Side-chain edits in a nanobody against Cas5/CasD

The target was the type I-E CRISPR-associated protein Cas5/CasD from Chloroflexota.

Target sequence: MPTLLLQCVAPLQSWDTQSRFGVRATGREPSKSGVVGLLCAALGRPRTEPVDDLATLRMGVRVDKEGQILRDWHTAGKGGYLKASGSVERKNLITSTRYYLSDAAFLVGLESDDLPLLKQLHAALSNPHWMLFLGRKACPPSLPPYLADGLKEESGLLNVLAAYPWLGRNQKQYDSLIQVRVVLEDDAGSQVFHDHPISFEKGNRQFAPRRASTTFIEKPPFHQVPGTSEVPGTLSKEEN

Starting nanobody, numbered sequentially along the chain: EVQLVESGGGLVQAGGSLRLSCVASGISLSGGANAWYRQPPGNERDWVATILQDKTFYADSVKGRFTVSRDNAKNTLYLQMNSLEPEDTATYYCWDDDDRIWGQGTLVTVSS

The two are predicted to dock like this:
Amino acid sequence: MPTLLLQCVAPLQSWDTQSRFGVRATGREPSKSGVVGLLCAALGRPRTEPVDDLATLRMGVRVDKEGQILRDWHTAGKGGYLKASGSVERKNLITSTRYYLSDAAFLVGLESDDLPLLKQLHAALSNPHWMLFLGRKACPPSLPPYLADGLKEESGLLNVLAAYPWLGRNQKQYDSLIQVRVVLEDDAGSQVFHDHPISFEKGNRQFAPRRASTTFIEKPPFHQVPGTSEVPGTLSKEEN
Amino acid sequence: EVQLVESGGGLVQAGGSLRLSCVASGISLSGGANAWYRQPPGNERDWVATILQDKTFYADSVKGRFTVSRDNAKNTLYLQMNSLEPEDTATYYCWDDDDRIWGQGTLVTVSS
Repeated sequence: MPTLLLQCVAPLQSWDTQSRFGVRATGREPSKSGVVGLLCAALGRPRTEPVDDLATLRMGVRVDKEGQILRDWHTAGKGGYLKASGSVERKNLITSTRYYLSDAAFLVGLESDDLPLLKQLHAALSNPHWMLFLGRKACPPSLPPYLADGLKEESGLLNVLAAYPWLGRNQKQYDSLIQVRVVLEDDAGSQVFHDHPISFEKGNRQFAPRRASTTFIEKPPFHQVPGTSEVPGTLSKEEN
Repeated sequence: EVQLVESGGGLVQAGGSLRLSCVASGISLSGGANAWYRQPPGNERDWVATILQDKTFYADSVKGRFTVSRDNAKNTLYLQMNSLEPEDTATYYCWDDDDRIWGQGTLVTVSS
């Protein structure tokens, strides 16, 4: 079954899921709603259009760099200045928490037998209709999500994810790796995420539960990624 | 009510400097993620810089020349632009990530 690969590599990413009582949490990997939203942006699909076709793609994530969680305290309300300590709060203010991942890198696989759809998505990633970002507009990608060799007609989402070269570039970091974490969509999985997109319509955003399982695989191959050699002054490379 | 208002744009010669300001009203910028974007004439909006807490992030094209900062007491986001080039000519927009709102933009023109 074919698989489309894309990458999520940036100094800052945010994969928030819907939360209760104003608390948001990012998973430690891309959410399905976030990835489908990125695909919609690449296609130029407005929020009013259905996402059923994209929501049926089976998603897997290989975690090449786990990154570090950063917390953002936010107060929604009537123009007040709110300190994180809660020293002064305005009446009727709602405190919420946002989470970001710094210095993370993810390989995302989207498995489907609908090869025409995967070809359309691959083409859209190479020439996006709208600006792409990794969860939130404060989080642009440092490398394009597009992978020129990302359309794999081979079998097995896990096999395709395991074979693709490690997205990191630092030899010392690679040498210290033993294995990488992979999160696979799995109807029999014990993990539940509330990130299956039903609707992105403003005022009617809806998400359903999605089951997944986590496995660990041997670290993927290491080699220089074509066309990504170090460029002086690039935001994406802080290796030296 | 809730808005972001950019100011500080104008005409400047290549090699010059400008400081842009974005004043928030109706919301607090403190603790949130804020960004600067720019839209060159006839082109799409491009990311310039992001600030989150004490961390700052820059597009490659501006790294080393531009500095994003925030004054929480004044509820204001800044973009210090140094060593300006004609390619920096654009309308500059402020973005607040928590409330997902844009400012109205301020035009920067860099003459050669």

All structures and binding effects described here were computed rather than measured.

1. With T50V, W95Q and D98R in place, predicted binding fell below that of the starting nanobody, which remained the working design. Binder T50 had hydrogen-bonded to the backbone of target A138, W95 had rested against target K137, and D98 had hydrogen-bonded to target H74. The variant could not be placed reliably on the target, and the loss could not be traced to one edit.

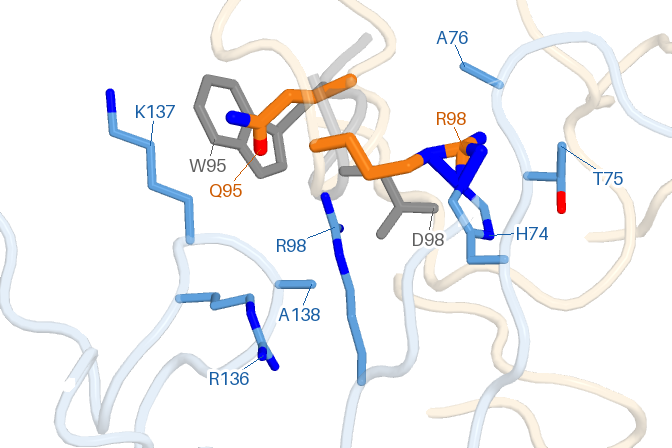
D98R and W95Q near target H74, R98 and K137, with old side chains gray, new ones orange and target residues blue. The close-ups each come from a single predicted structure, whose polar contacts are dashed; the discussion ignores those that don't recur across predictions.

2. Introduced into the working design, G31S, L52Y and W95L produced a loss in predicted binding. Binder G31 had only grazed target D72, whereas L52 in CDR2 had nestled against target L12, L70 and Y100. Tyrosine may have crowded that hydrophobic patch, or leucine may have covered target K137 less well than tryptophan, but there was no dependable pose to check either idea against.

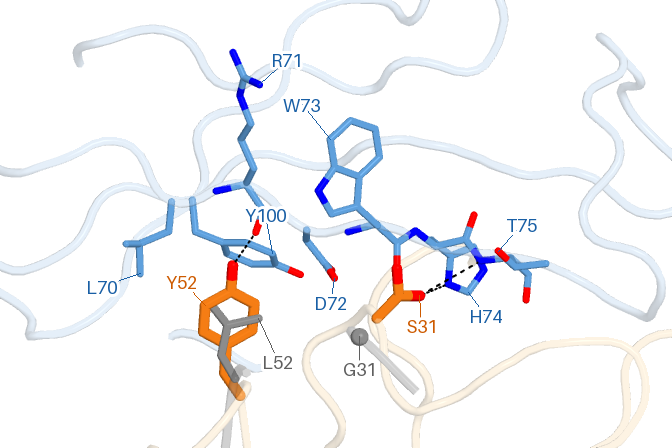
L52Y and G31S near target L70, D72 and Y100.

3. The F57T variant's predicted affinity was far lower than that of the working design. The ring of binder F57, in CDR2, had lain against target P11 and L12, and without it no convincing complex emerged. A small, partly polar threonine probably could not cover this nonpolar surface.

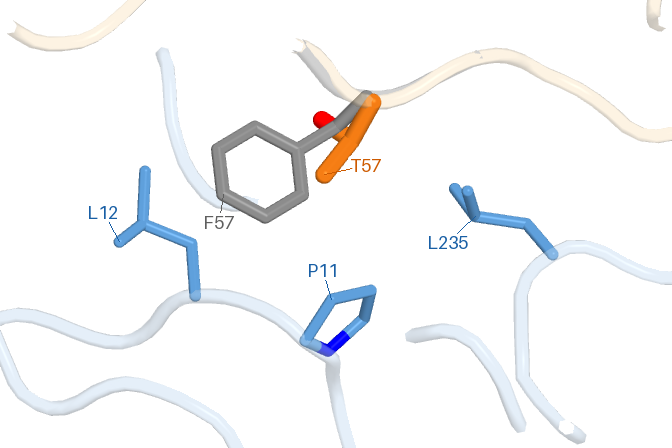
F57T, laid onto the earlier design's pose, with target P11, L12 and L235.

4. In the S28R, F57V and D98Y variant, modelled recognition of the target was much poorer than in the working design. Binder S28 had made no lasting contact, but the other edits removed the ring beside target P11 and L12 and replaced the hydrogen-bond partner of target H74. The pose was uncertain. The F57T result cast suspicion on F57V without clearing its companions.

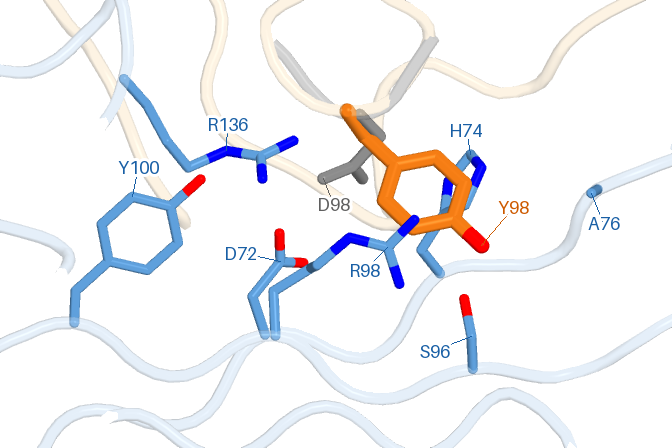
D98Y, laid onto the earlier design's pose, with target D72, H74 and R98.

5. When T50I was introduced, binding was predicted to improve. This CDR2 position gave up its packing and hydrogen bond with target A138 and leaned on target P140 instead. The nanobody shifted, and its framework residue Y37 gained contact with target F133. The new nonpolar packing apparently outweighed the lost hydrogen bond, and T50I was carried forward.

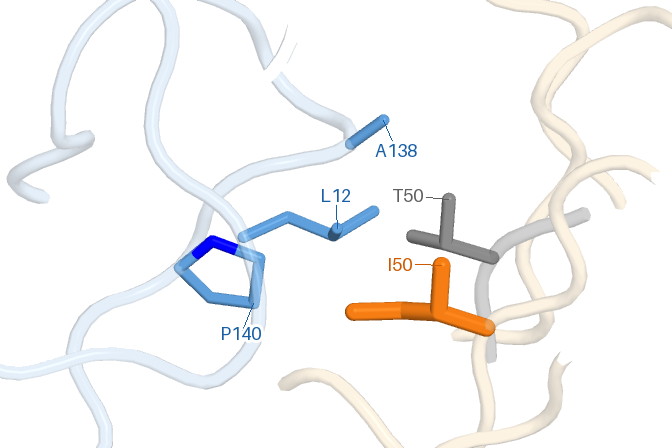
T50I with target L12, A138 and P140.

6. With S28T, G31N and D98N in place, predicted binding rose. In CDR1, position 28 still lacked a steady contact and position 31 still only brushed the target. In CDR3, D98 had formed a salt bridge with target R98 but had sat near the negative charge of target D72. Neutral N98 hydrogen-bonded to target D72, H74 and R98 and packed against the histidine, while binder L52 also reached target D72. Exchanging repulsion for hydrogen bonds was a plausible explanation, although D98N was not tested alone. All three edits were kept.

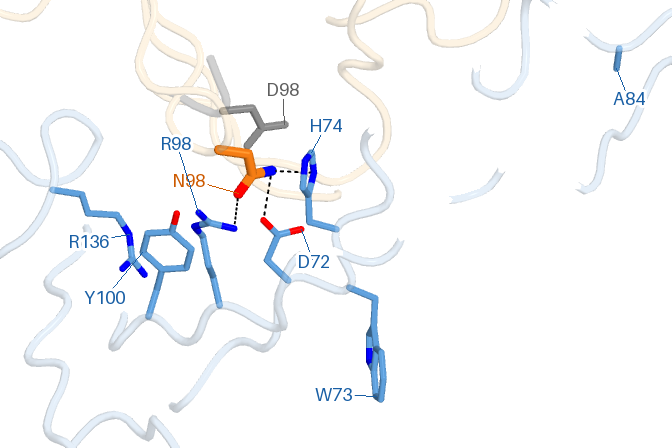
D98N among target D72, H74 and R98.

7. Introduced into the working design, W95H produced a large loss in computed binding. The histidine, in CDR3, still touched target K137, but binder W102 no longer did, and a new backbone hydrogen bond from binder D97 to target R98 did not compensate. The two tryptophans may have worked together to cover the lysine's hydrocarbon stem, a job less suited to a smaller, more polar ring.

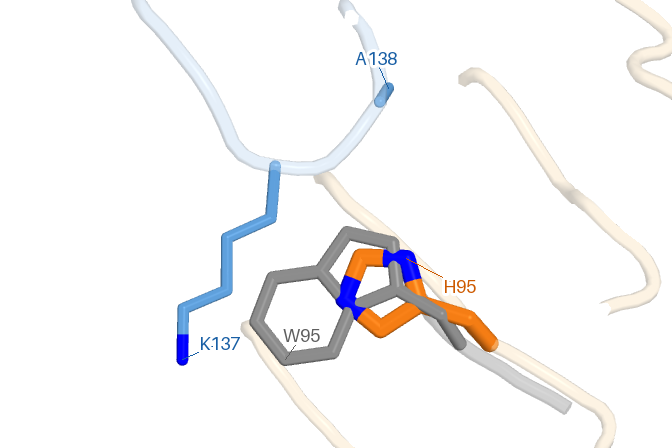
W95H beside target K137 and A138.

8. The predicted affinity of the L52I, W95D and N98Y variant was far below that of the working design. The edits changed the branching of the side chain against target L12, L70 and Y100, removed the aromatic cover of target K137, and replaced the amide linking target D72, H74 and R98. Aspartate might in principle have paired with the lysine, but no trustworthy pose supported this or separated the three effects.

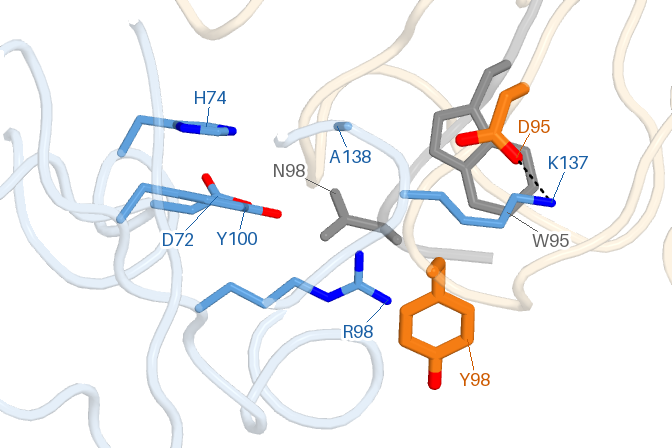
N98Y and W95D with target D72, H74, R98 and K137.

9. In the F57V, N98K and D99M variant, predicted recognition was much poorer than in the working design. Binder D99 had made only glancing contact with target H74, so losing the F57 ring or the N98 hydrogen bonds seemed the likelier cause. The new contacts could not be established.

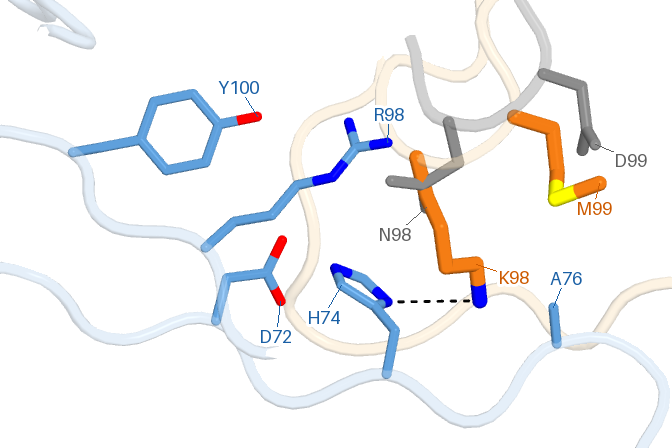
N98K and D99M near target D72, H74 and R98.

10. When A33R, F57V and D97E were introduced, binding was predicted to weaken sharply. Binder A33 in CDR1 had fitted against target Y100, while D97 in CDR3 had hydrogen-bonded to that tyrosine and formed a salt bridge with target R136. Longer side chains may not have fitted there, even though glutamate kept the charge. With F57 also replaced and the pose unresolved, this remained conjecture.

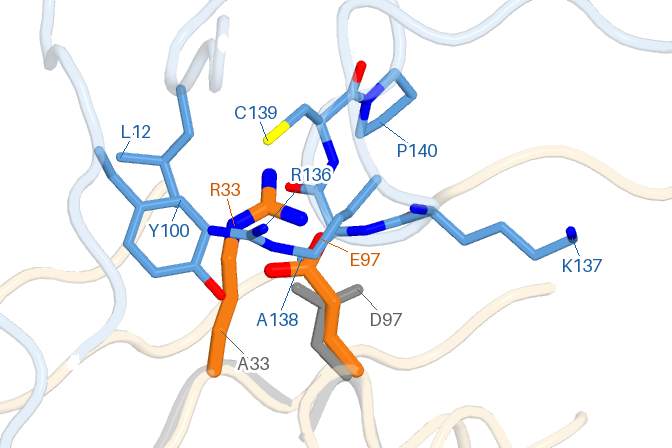
D97E and A33R, laid onto the earlier design's pose, with target Y100, R136 and A138.

11. With D97S in place, predicted binding fell steeply. The binder's aspartate had tied together target Y100, R136 and the backbone of K137 and A138. The variant adopted a different pose, with its serine against target S142. Short and uncharged, serine could not reproduce that network, which suggested that the carboxylate helped to fix the nanobody's orientation.

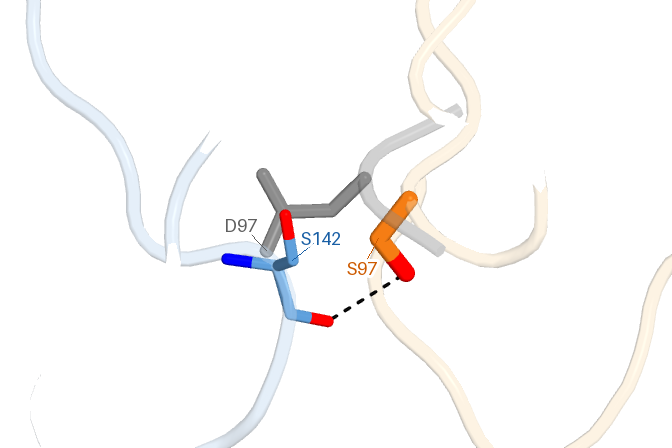
D97S, with the old binder laid onto the new pose, beside target S142.

12. Introduced into the working design, Q53L, D99A and R100E produced a gain in predicted binding. Binder position 53 exchanged a hydrogen bond to the backbone of target R71 for faint contact with target L70 and R71. In CDR3, A99 had no steady partner, and E100 just reached target R98. Binder W95 gained packing with target A138, while L52 lost it with target D72. These contacts did not clearly explain the gain, although glutamate may have suited the nearby target arginines better than another positive charge. All three edits were carried forward.

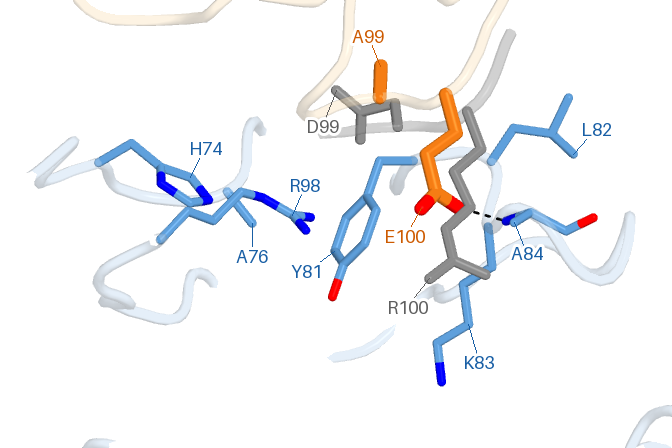
R100E and D99A near target H74, K83 and R98.

13. The G26Y, G32D and I50V variant's computed affinity was far lower than that of the working design. In CDR1, Y26 found no stable partner, and D32 put a negative charge beside target D72, which glycine had merely skimmed. Binder V50 still met target P140, but W95 lost target A138 and N98 lost its hydrogen bond to target D72. Charge repulsion was a reasonable suspect, though the other edits could have contributed.

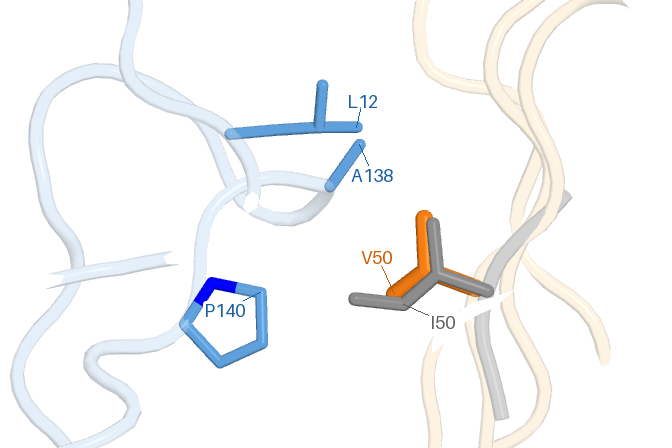
I50V with target L12, A138 and P140.

14. In the S30G variant, modelled recognition was much poorer than in the working design. Binder S30 had made no consistent contact, and glycine only grazed target D72. Yet the pose shifted, and target D72 hydrogen-bonded to the backbone of binder G32 instead of to N98. Glycine may have loosened CDR1, suggesting that a residue could support the interface through loop shape alone.

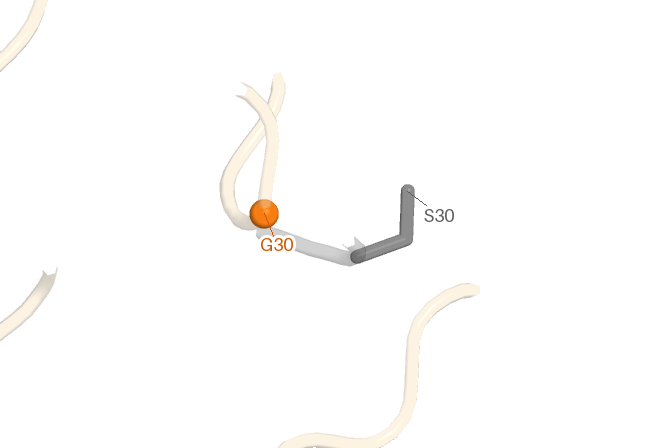
S30G, with no target residue close enough to be drawn.

15. When F57Y, N98D and E100R were introduced, binding was predicted to weaken greatly. Binder Y57 kept the contacts with target P11 and L12. Binder D98 formed a salt bridge with target R98 but lost the amide's contacts with target D72 and H74, and binder R100 brought positive charge close to target R136. Binder W95 also lost target A138. The two reversions offered a plausible explanation, but a cost from the tyrosine hydroxyl was not excluded.

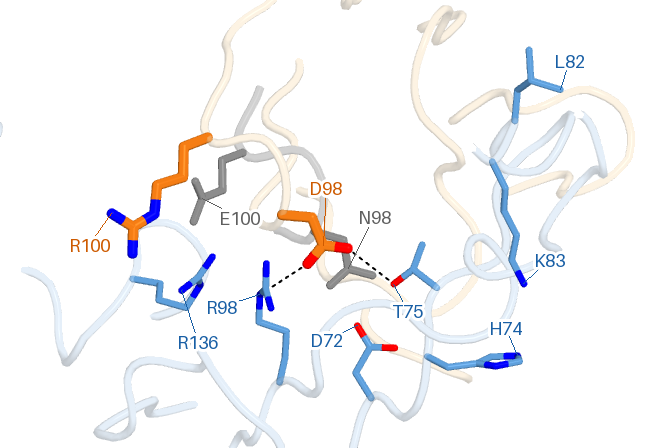
N98D and E100R among target D72, H74, R98 and R136.

16. With N98L in place, predicted binding fell far below that of the working design. Leucine packed against target H74, A76 and R98, but the hydrogen bonds to target D72 and R98 disappeared. Binder L52 regained target D72, while W95 lost target A138. Because leucine was not much larger than asparagine, this polar site appeared to need hydrogen bonding more than packing.

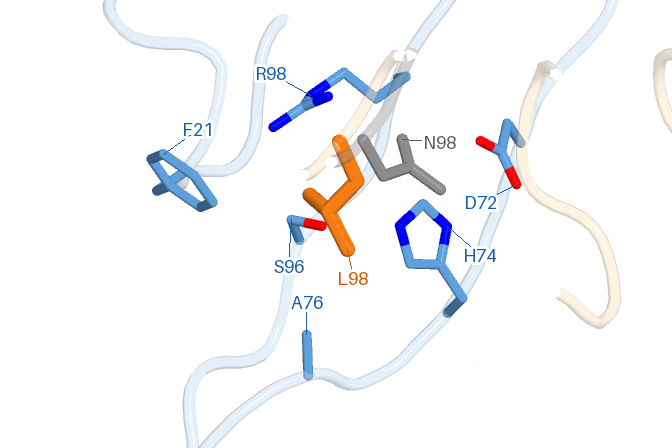
N98L among target D72, H74, A76 and R98.

The best design was variant 12, which carried S28T, G31N, T50I, Q53L, D98N, D99A and R100E. Its predicted binding was far better than that of the starting nanobody, and its interface was modelled with moderate confidence.

Final sequence: EVQLVESGGGLVQAGGSLRLSCVASGITLSNGANAWYRQPPGNERDWVAIILLDKTFYADSVKGRFTVSRDNAKNTLYLQMNSLEPEDTATYYCWDDNAEIWGQGTLVTVSS

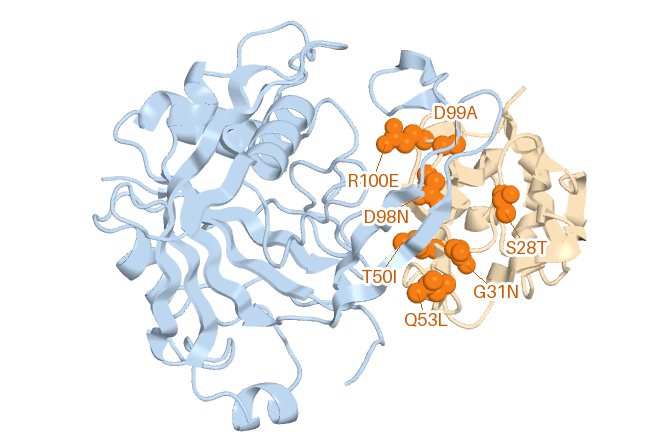
The final complex, with the target pale blue, the binder pale orange and side chains that differ from the start as orange spheres.

Overall, the predictions favored a binder with a hydrophobic CDR2 face beside precisely placed polar groups in CDR3. Isoleucine at 50 suited target P140, leucine at 52 met target L12, L70 and Y100, and phenylalanine at 57 covered target P11 and L12. Binder W95 and W102 lay against target K137, with small A33 and framework Y37, R45 and W47 adding packing nearby. The preferred polar groups were aspartate at 97, for target R136 and Y100, and neutral asparagine at 98, between the opposite charges of target D72 and R98.

Single edits indicated that the predictions disfavored a small polar residue at 57, histidine at 95, serine at 97, leucine at 98 and glycine at 30. Combined edits suggested, less firmly, avoiding negative charge beside target D72 and positive charge beside target R136.